Q: A phenylalanine sits among small alanines on a helix of Cmr5, a bacterial CRISPR type III-B/RAMP module-associated protein. What does that surface ask of a minibinder?

The target is: MVSLEQIRAYNAFQAAQQVGANKDFLAFARNLPSLFQNNGLLATWAFMLAKAKKENYTINIMNTLLEHFRTPQIGLVPNDQKTAEEVFNAVWTQASFQSQQLMNLTAEAIAFSGWIKRAAEALCDTEGGQG

The starting binder is: SSSSEEKLVEMLRRAILVLLSMALGYLDDLKEKFSKKRRKRIKKILRRIRGIVEKTDDPEELKKILRQVVKILEEVMDEDEEDEEEEEEEEEDD

The two are predicted to dock like this:
Amino acid sequence: MVSLEQIRAYNAFQAAQQVGANKDFLAFARNLPSLFQNNGLLATWAFMLAKAKKENYTINIMNTLLEHFRTPQIGLVPNDQKTAEEVFNAVWTQASFQSQQLMNLTAEAIAFSGWIKRAAEALCDTEGGQG
Amino acid sequence: SSSSEEKLVEMLRRAILVLLSMALGYLDDLKEKFSKKRRKRIKKILRRIRGIVEKTDDPEELKKILRQVVKILEEVMDEDEEDEEEEEEEEEDD
Repeated sequence: MVSLEQIRAYNAFQAAQQVGANKDFLAFARNLPSLFQNNGLLATWAFMLAKAKKENYTINIMNTLLEHFRTPQIGLVPNDQKTAEEVFNAVWTQASFQSQQLMNLTAEAIAFSGWIKRAAEALCDTEGGQG
Repeated sequence: SSSSEEKLVEMLRRAILVLLSMALGYLDDLKEKFSKKRRKRIKKILRRIRGIVEKTDDPEELKKILRQVVKILEEVMDEDEEDEEEEEEEEEDD
């Protein structure tokens, strides 16, 4: 059985590897833990949805989060093929969605985003070295 | 009508207030990209929404407001719209 930290690290590094060199993704990933910690899941997700109209990298961030949330050992979001926008509009903002579930998602988003930041710093810097 | 509903209301209110602060900050940071008329109108709407959110305890109303604020953020973040196009239209209206 793999630890929760190992699952977080694996999913984050896999996502960053798929993105590759990308300054915009890296810059956003560096801010992501602070965004979740200071603003919570709903506000941060809404912000990313608004940016997604012009900035494809926030779509990549949201999809990375959803794939992580859908990982069986995490299991916070069902594998129902809802998009990042549909999950927000049709699930997370409905009265039937329990506040404890939203708090659990927010806590996991904070923890996982720390690994997204680390993975992006390692794999998405366009200068190749630490320069 | 439960303590769970009260927590949802609190979470929605906080989320909306954060988004309003973000939108107001974008309007100030990107003022060269918006017409003066559009900026004034959006700021007025955001300030009115802030007042309503602080007084509203209805979760269905707060969710409606959240969706409205998301659409306003989309408008504020639209980098394709420039003040020069809006300013030219304002001059034509004169």

A: Every structure and binding effect here comes from a prediction model, not a laboratory measurement. Mutations are always in the binder, and the residues they contact are the target's.

Q: V18 rests against the target's N39 and A43, and M22 against F47. What do V18N and M22Q do?

A: The variant comes out behind in the prediction, with no reliable placement. Two amides probably suit this largely nonpolar patch poorly.

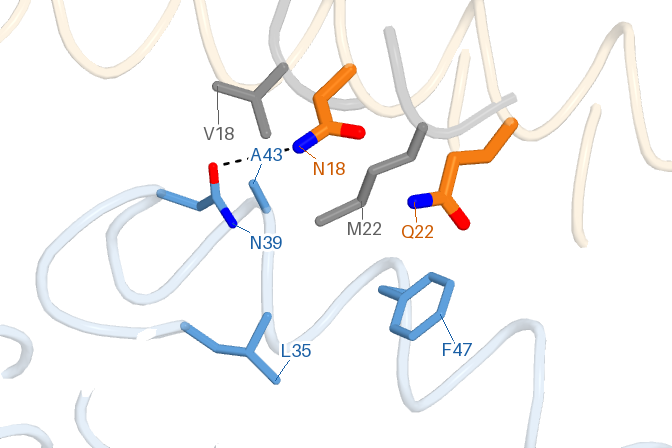
V18N and M22Q near L35, N39, A43 and F47, with old side chains gray, new ones orange and target residues blue. The close-ups each come from a single predicted structure, whose polar contacts are dashed; a bond that most other predictions lack is treated as absent in the text.

Q: L66 contacts F88, and D78 forms a salt bridge with K54. How about L66T with D78Y?

A: That is predicted to be damaging. The binding geometry is uncertain, perhaps because both a hydrophobic contact and a charge pair suffer.

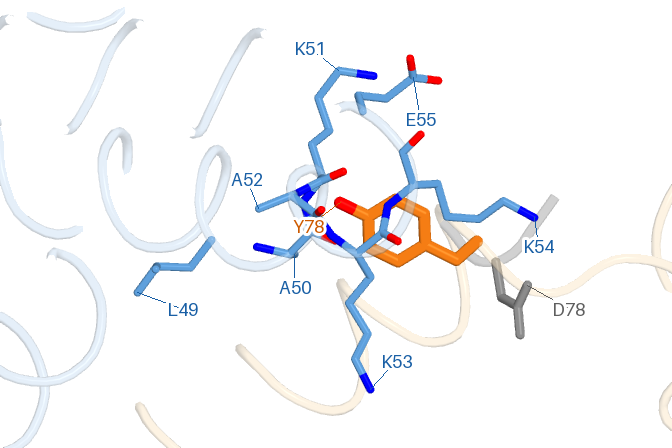
D78Y, overlaid on the earlier pose, near target K53 and K54.

Q: And L73E with D78E, where L73 grazes A50 and D78 pairs with K54?

A: Binding is less likely, by the model, and no clear pose emerges. D78E keeps its charge, so partly burying E73 is the likelier problem.

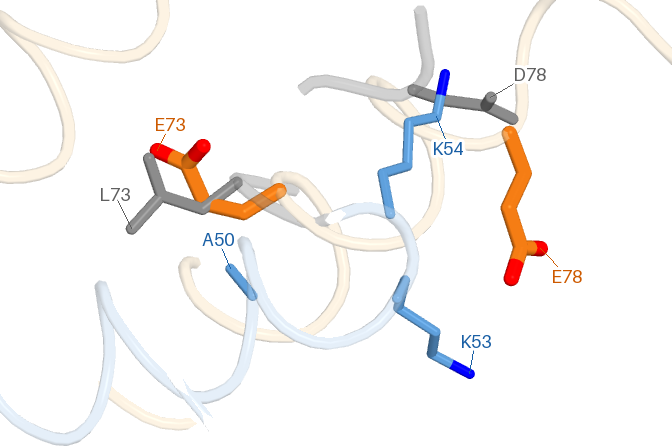
L73E and D78E beside target A50, K53 and K54.

Q: L8 brushes A95 and S99, while V70 sits against A46 and F88. What of L8I with V70D?

A: It falls behind in the prediction, without a settled pose. Aspartate would plausibly shed water there and find no compensating charge.

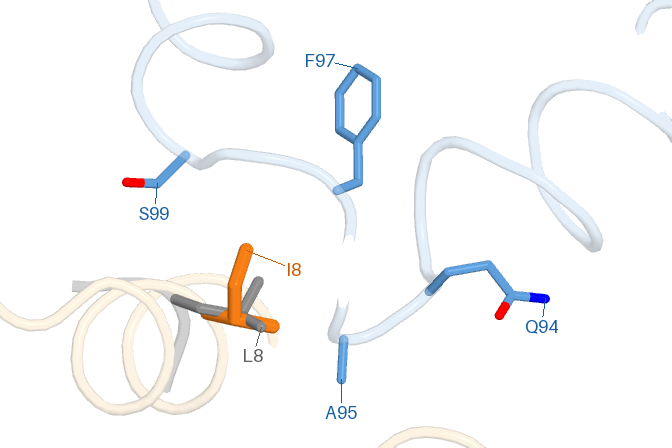
L8I near target A95, F97 and S99.

Q: M11 lies against S99, L102 and M103, and L73 skims A50. How do M11Y and L73F fare?

A: Together they are predicted to be damaging, leaving the placement uncertain. Either ring might crowd the interface; this variant cannot say which.

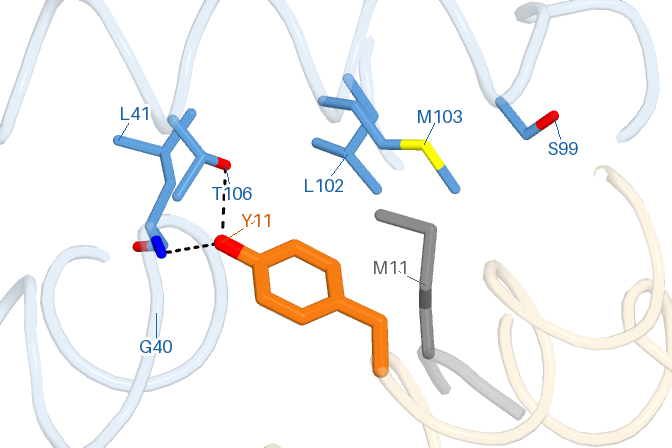
M11Y near target S99, L102 and M103.

Q: L8 only brushes A95 and S99, and L30 has no lasting contact. What about L8M with L30E?

A: This comes out far ahead in the prediction and becomes the working design. M8 settles against S99 and L102, though the binder's E74 stops resting on K53. Flexible methionine may fit better than branched leucine, but E30, still without steady contact, could contribute indirectly.

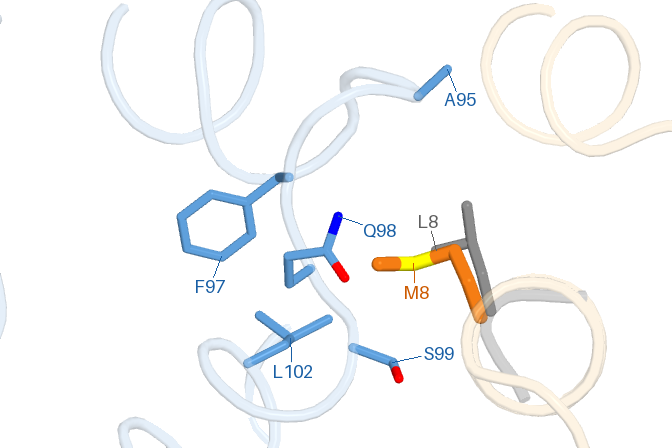
L8M near target F97, S99 and L102.

Q: L19 covers A43 and A46, and E79, in a loop, grazes K54. What follows from L19A and E79K?

A: The model makes binding far less likely. A19 hardly reaches A43, and K79 has no steady partner. The target's alanines probably need a larger side chain opposite them.

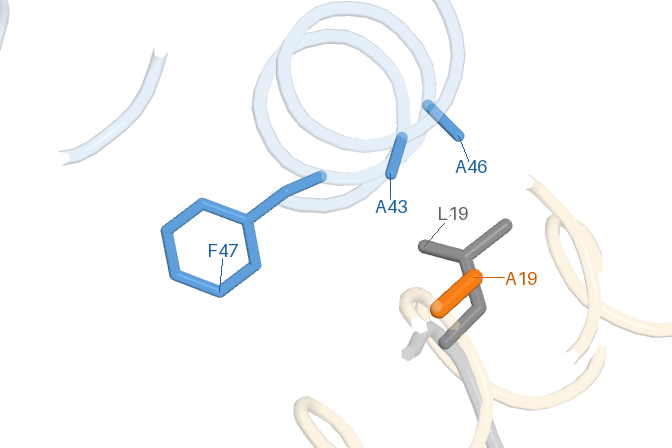
L19A facing target A43, A46 and F47.

Q: E60 skims A95, while E74 touches A50 near the target's like-charged E85. And E60Q with E74H?

A: They are predicted to be severely damaging, with no dependable pose. Any relief of repulsion seems outweighed, for reasons the contacts don't reveal.

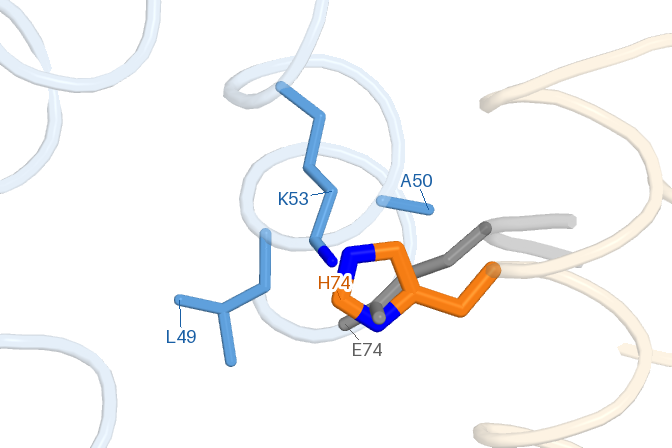
E74H near target L49, A50 and K53.

Q: A15 nestles against L42 and A43. What if A15I accompanies E60S, beside A95?

A: The variant lands far behind in the prediction and has no convincing placement. Isoleucine may be too bulky where the helices approach closely.

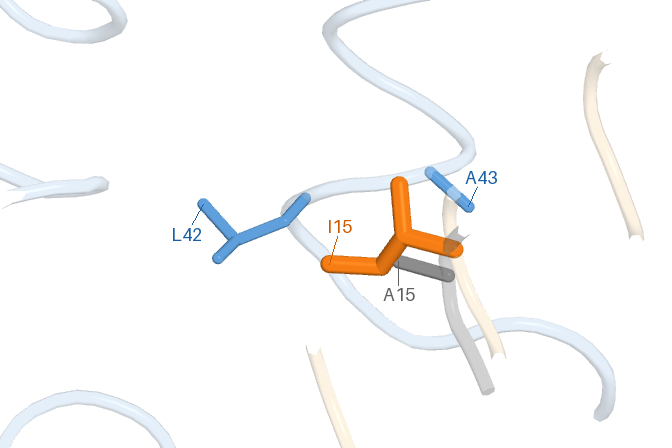
A15I against target L42 and A43.

Q: L12 lightly touches L42, and L66 now meets F88 and T93. How about L12K with L66I?

A: Binding becomes much less likely, by the model. K12 contacts T93 and hydrogen-bonds to its backbone, while I66 keeps only F88. The new bond may not repay burying a charge and altering the packing.

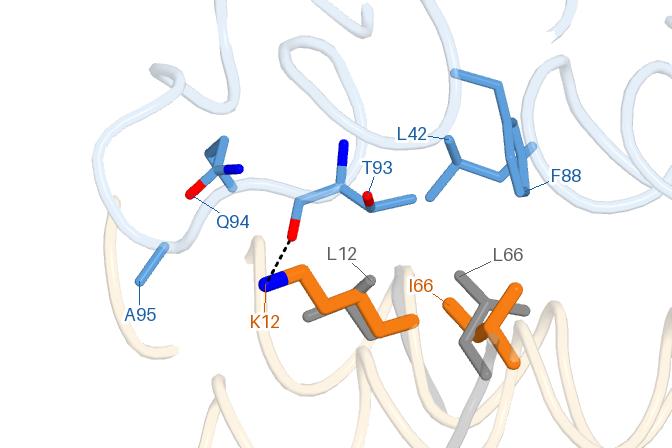
L12K and L66I around target L42, F88 and T93.

Q: M11 rests on L102 and M103, and D78 now just grazes K53 and K54. What do M11Y and D78S give?

A: The prediction puts them far behind, without a trustworthy pose. Both variants containing Y11 lose, suggesting that tyrosine fits badly, though neither isolates it.

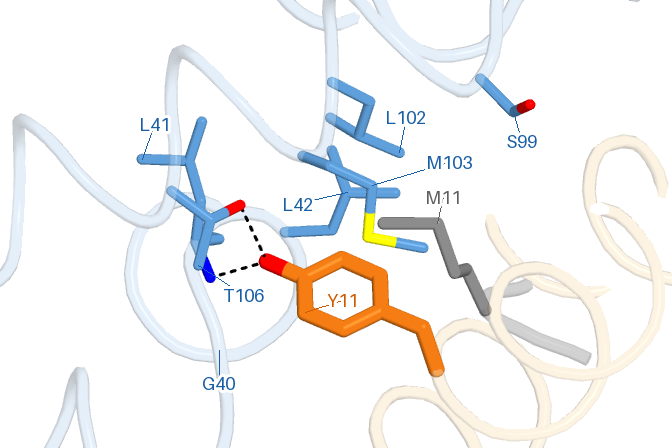
M11Y among target L42, L102 and M103.

Q: M22 leans on F47, and E74 on A50. What about M22V with E74I?

A: The pair is predicted to be very damaging, and the pose is unresolved. Valine may fall short of F47, and both beta-branched replacements tend to suit helices less well.

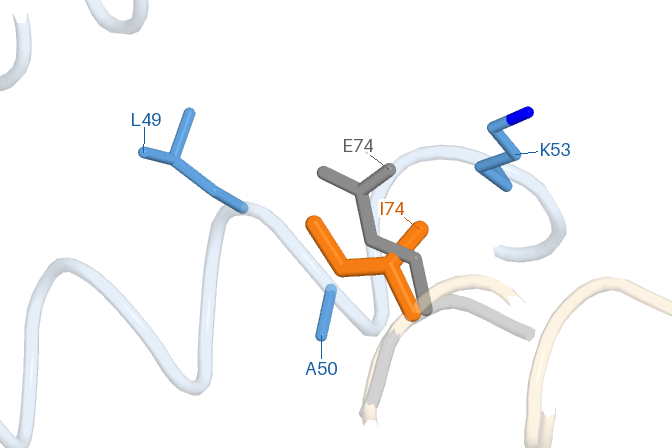
E74I, overlaid on the earlier pose, near target L49, A50 and K53.

Q: K63 lies along T93 and Q94, and M77 against F47, A50 and K51. And K63G with M77V?

A: Binding is far more likely, by the model, so both join the working design. G63 scarcely meets T93, and V77 contacts K54. The binder's R67 gains a hydrogen bond to T93's backbone and M8 reaches F97, while L19 loses A43. Smaller side chains may let the binder reseat, though neither mutation alone can be credited.

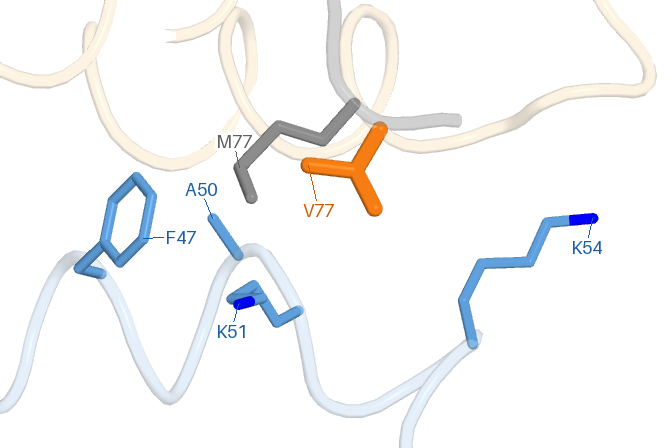
M77V near target F47, A50, K51 and K54.

Q: V18 touches N39 and A43, and loop residue D80 forms a salt bridge with K54. What of V18T with D80N?

A: They are predicted to be tolerated, leaving the working design unchanged. T18 keeps both contacts, probably because it resembles valine in shape. N80 loses the bridge, while the binder's K71 gains one with E85.

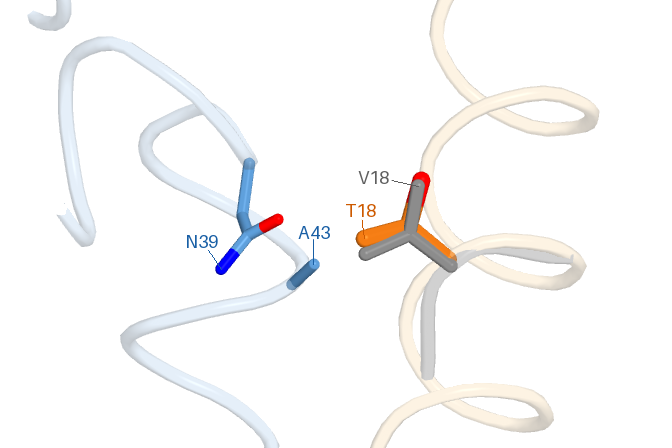
V18T beside target N39 and A43.

Q: M11 meets L102 and M103, and P59 meets A95. How do M11L and P59A compare?

A: They come out about level in the prediction and are not kept. L11 contacts S99 and L102, and A59 retains A95, which the binder's E60 loses. Leucine seems an adequate hydrophobic substitute.

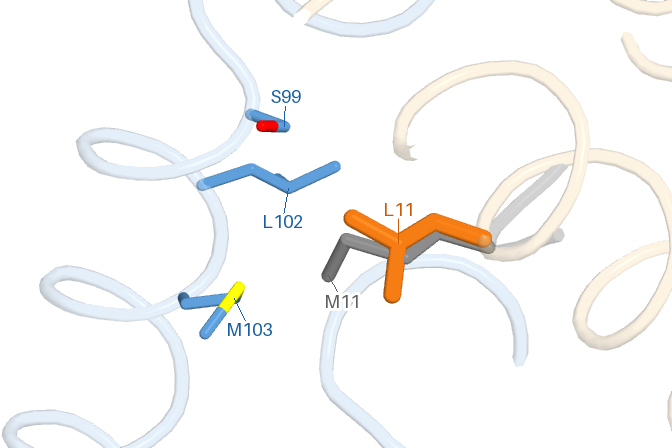
M11L beside target S99, L102 and M103.

Q: S4 hydrogen-bonds to Q98 and S99, while R67 touches N89 and bonds to T93's side chain and backbone. What about S4M with R67K?

A: That is predicted to be damaging. M4 touches Q100 and bonds to S99 through its own backbone; K67 bonds to N89's backbone instead of T93. Despite some gains elsewhere, the binder's M8 loses F97 and L12 loses T93. The original hydrogen bonds probably help position both helices.

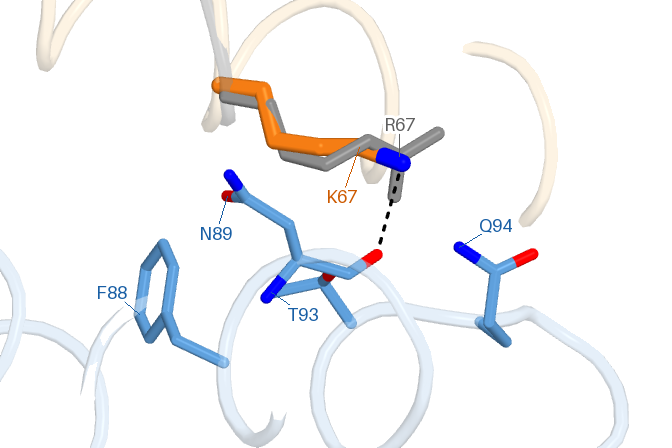
R67K near target N89 and T93.

Q: With S4 bonding to Q98 and S99, and L73 skimming A50, what do S4N and L73F do?

A: They are predicted to be advantageous and enter the working design. N4 rests against Q98 and hydrogen-bonds to the backbones of F97 and S99, plus S99's side chain. F73 meets F47 and A50. Both may help, which points toward M11Y as the trouble in the earlier pairing with L73F.

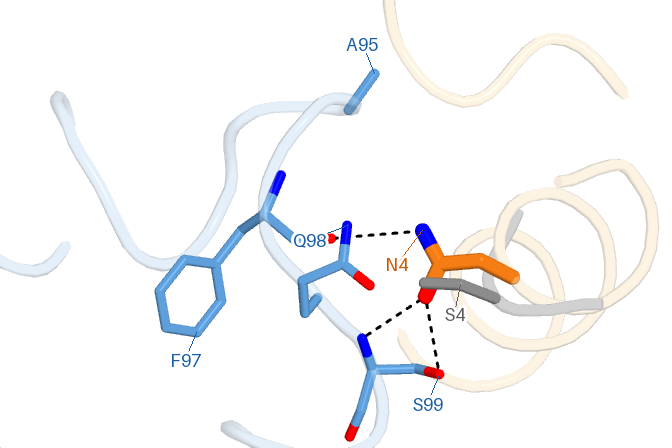
S4N beside target F97, Q98 and S99.

Q: N4 holds those bonds, and A15 adjoins L42 and A43. What about N4F with A15V?

A: The variant comes out far behind in the prediction, with no credible placement. Phenylalanine's ring cannot replace those hydrogen bonds, and valine may crowd position 15.

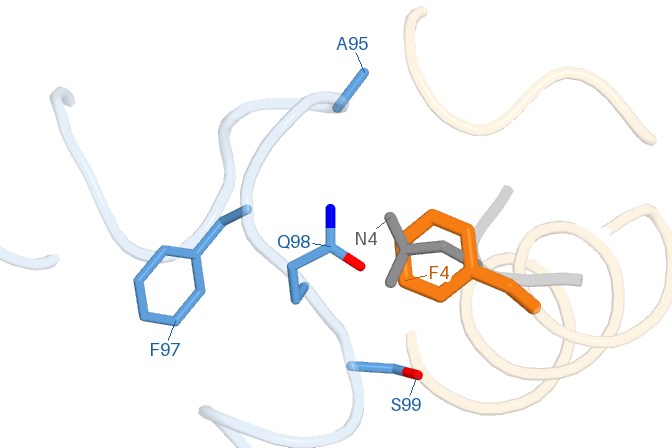
N4F near target F97, Q98 and S99.

Q: Which design leads overall?

A: The one carrying S4N, L8M, L30E, K63G, L73F and M77V, far ahead of the start in the prediction and with a confidently modelled interface: SSSNEEKMVEMLRRAILVLLSMALGYLDDEKEKFSKKRRKRIKKILRRIRGIVEKTDDPEELGKILRQVVKIFEEVVDEDEEDEEEEEEEEEDD

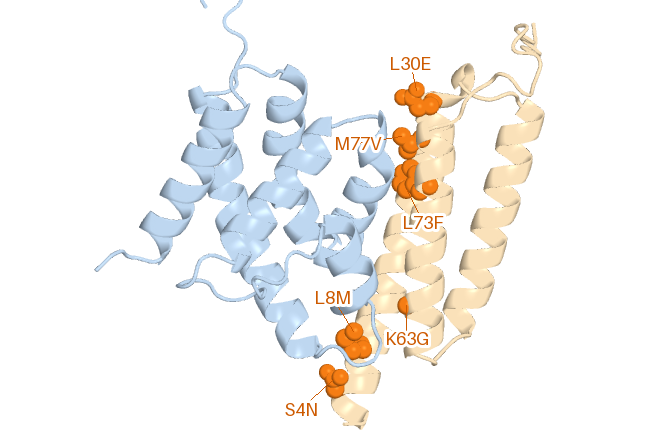
The final complex, with the target pale blue, the binder pale orange and mutated side chains as orange spheres.

Q: What does this target want from a binder?

A: The predictions favor a hydrophobic face across two binder helices. On the first, M8 and methionine or leucine at 11 meet the target's L102, a small A15 fits against L42 and A43, valine or threonine at 18 meets N39, and L19 and M22 cover F47. On the third, L66 and V70 meet F88 and F73 joins F47, with small residues at 63 and 77. Around that face, they favor hydrogen bonds from N4 to F97 and S99, and from R67 to T93.

They disfavor bulk at 15, tyrosine at 11, shortening 19 or 22, and charges at 12, 70 or 73. Because the mutations come in pairs, each single-position preference remains an inference.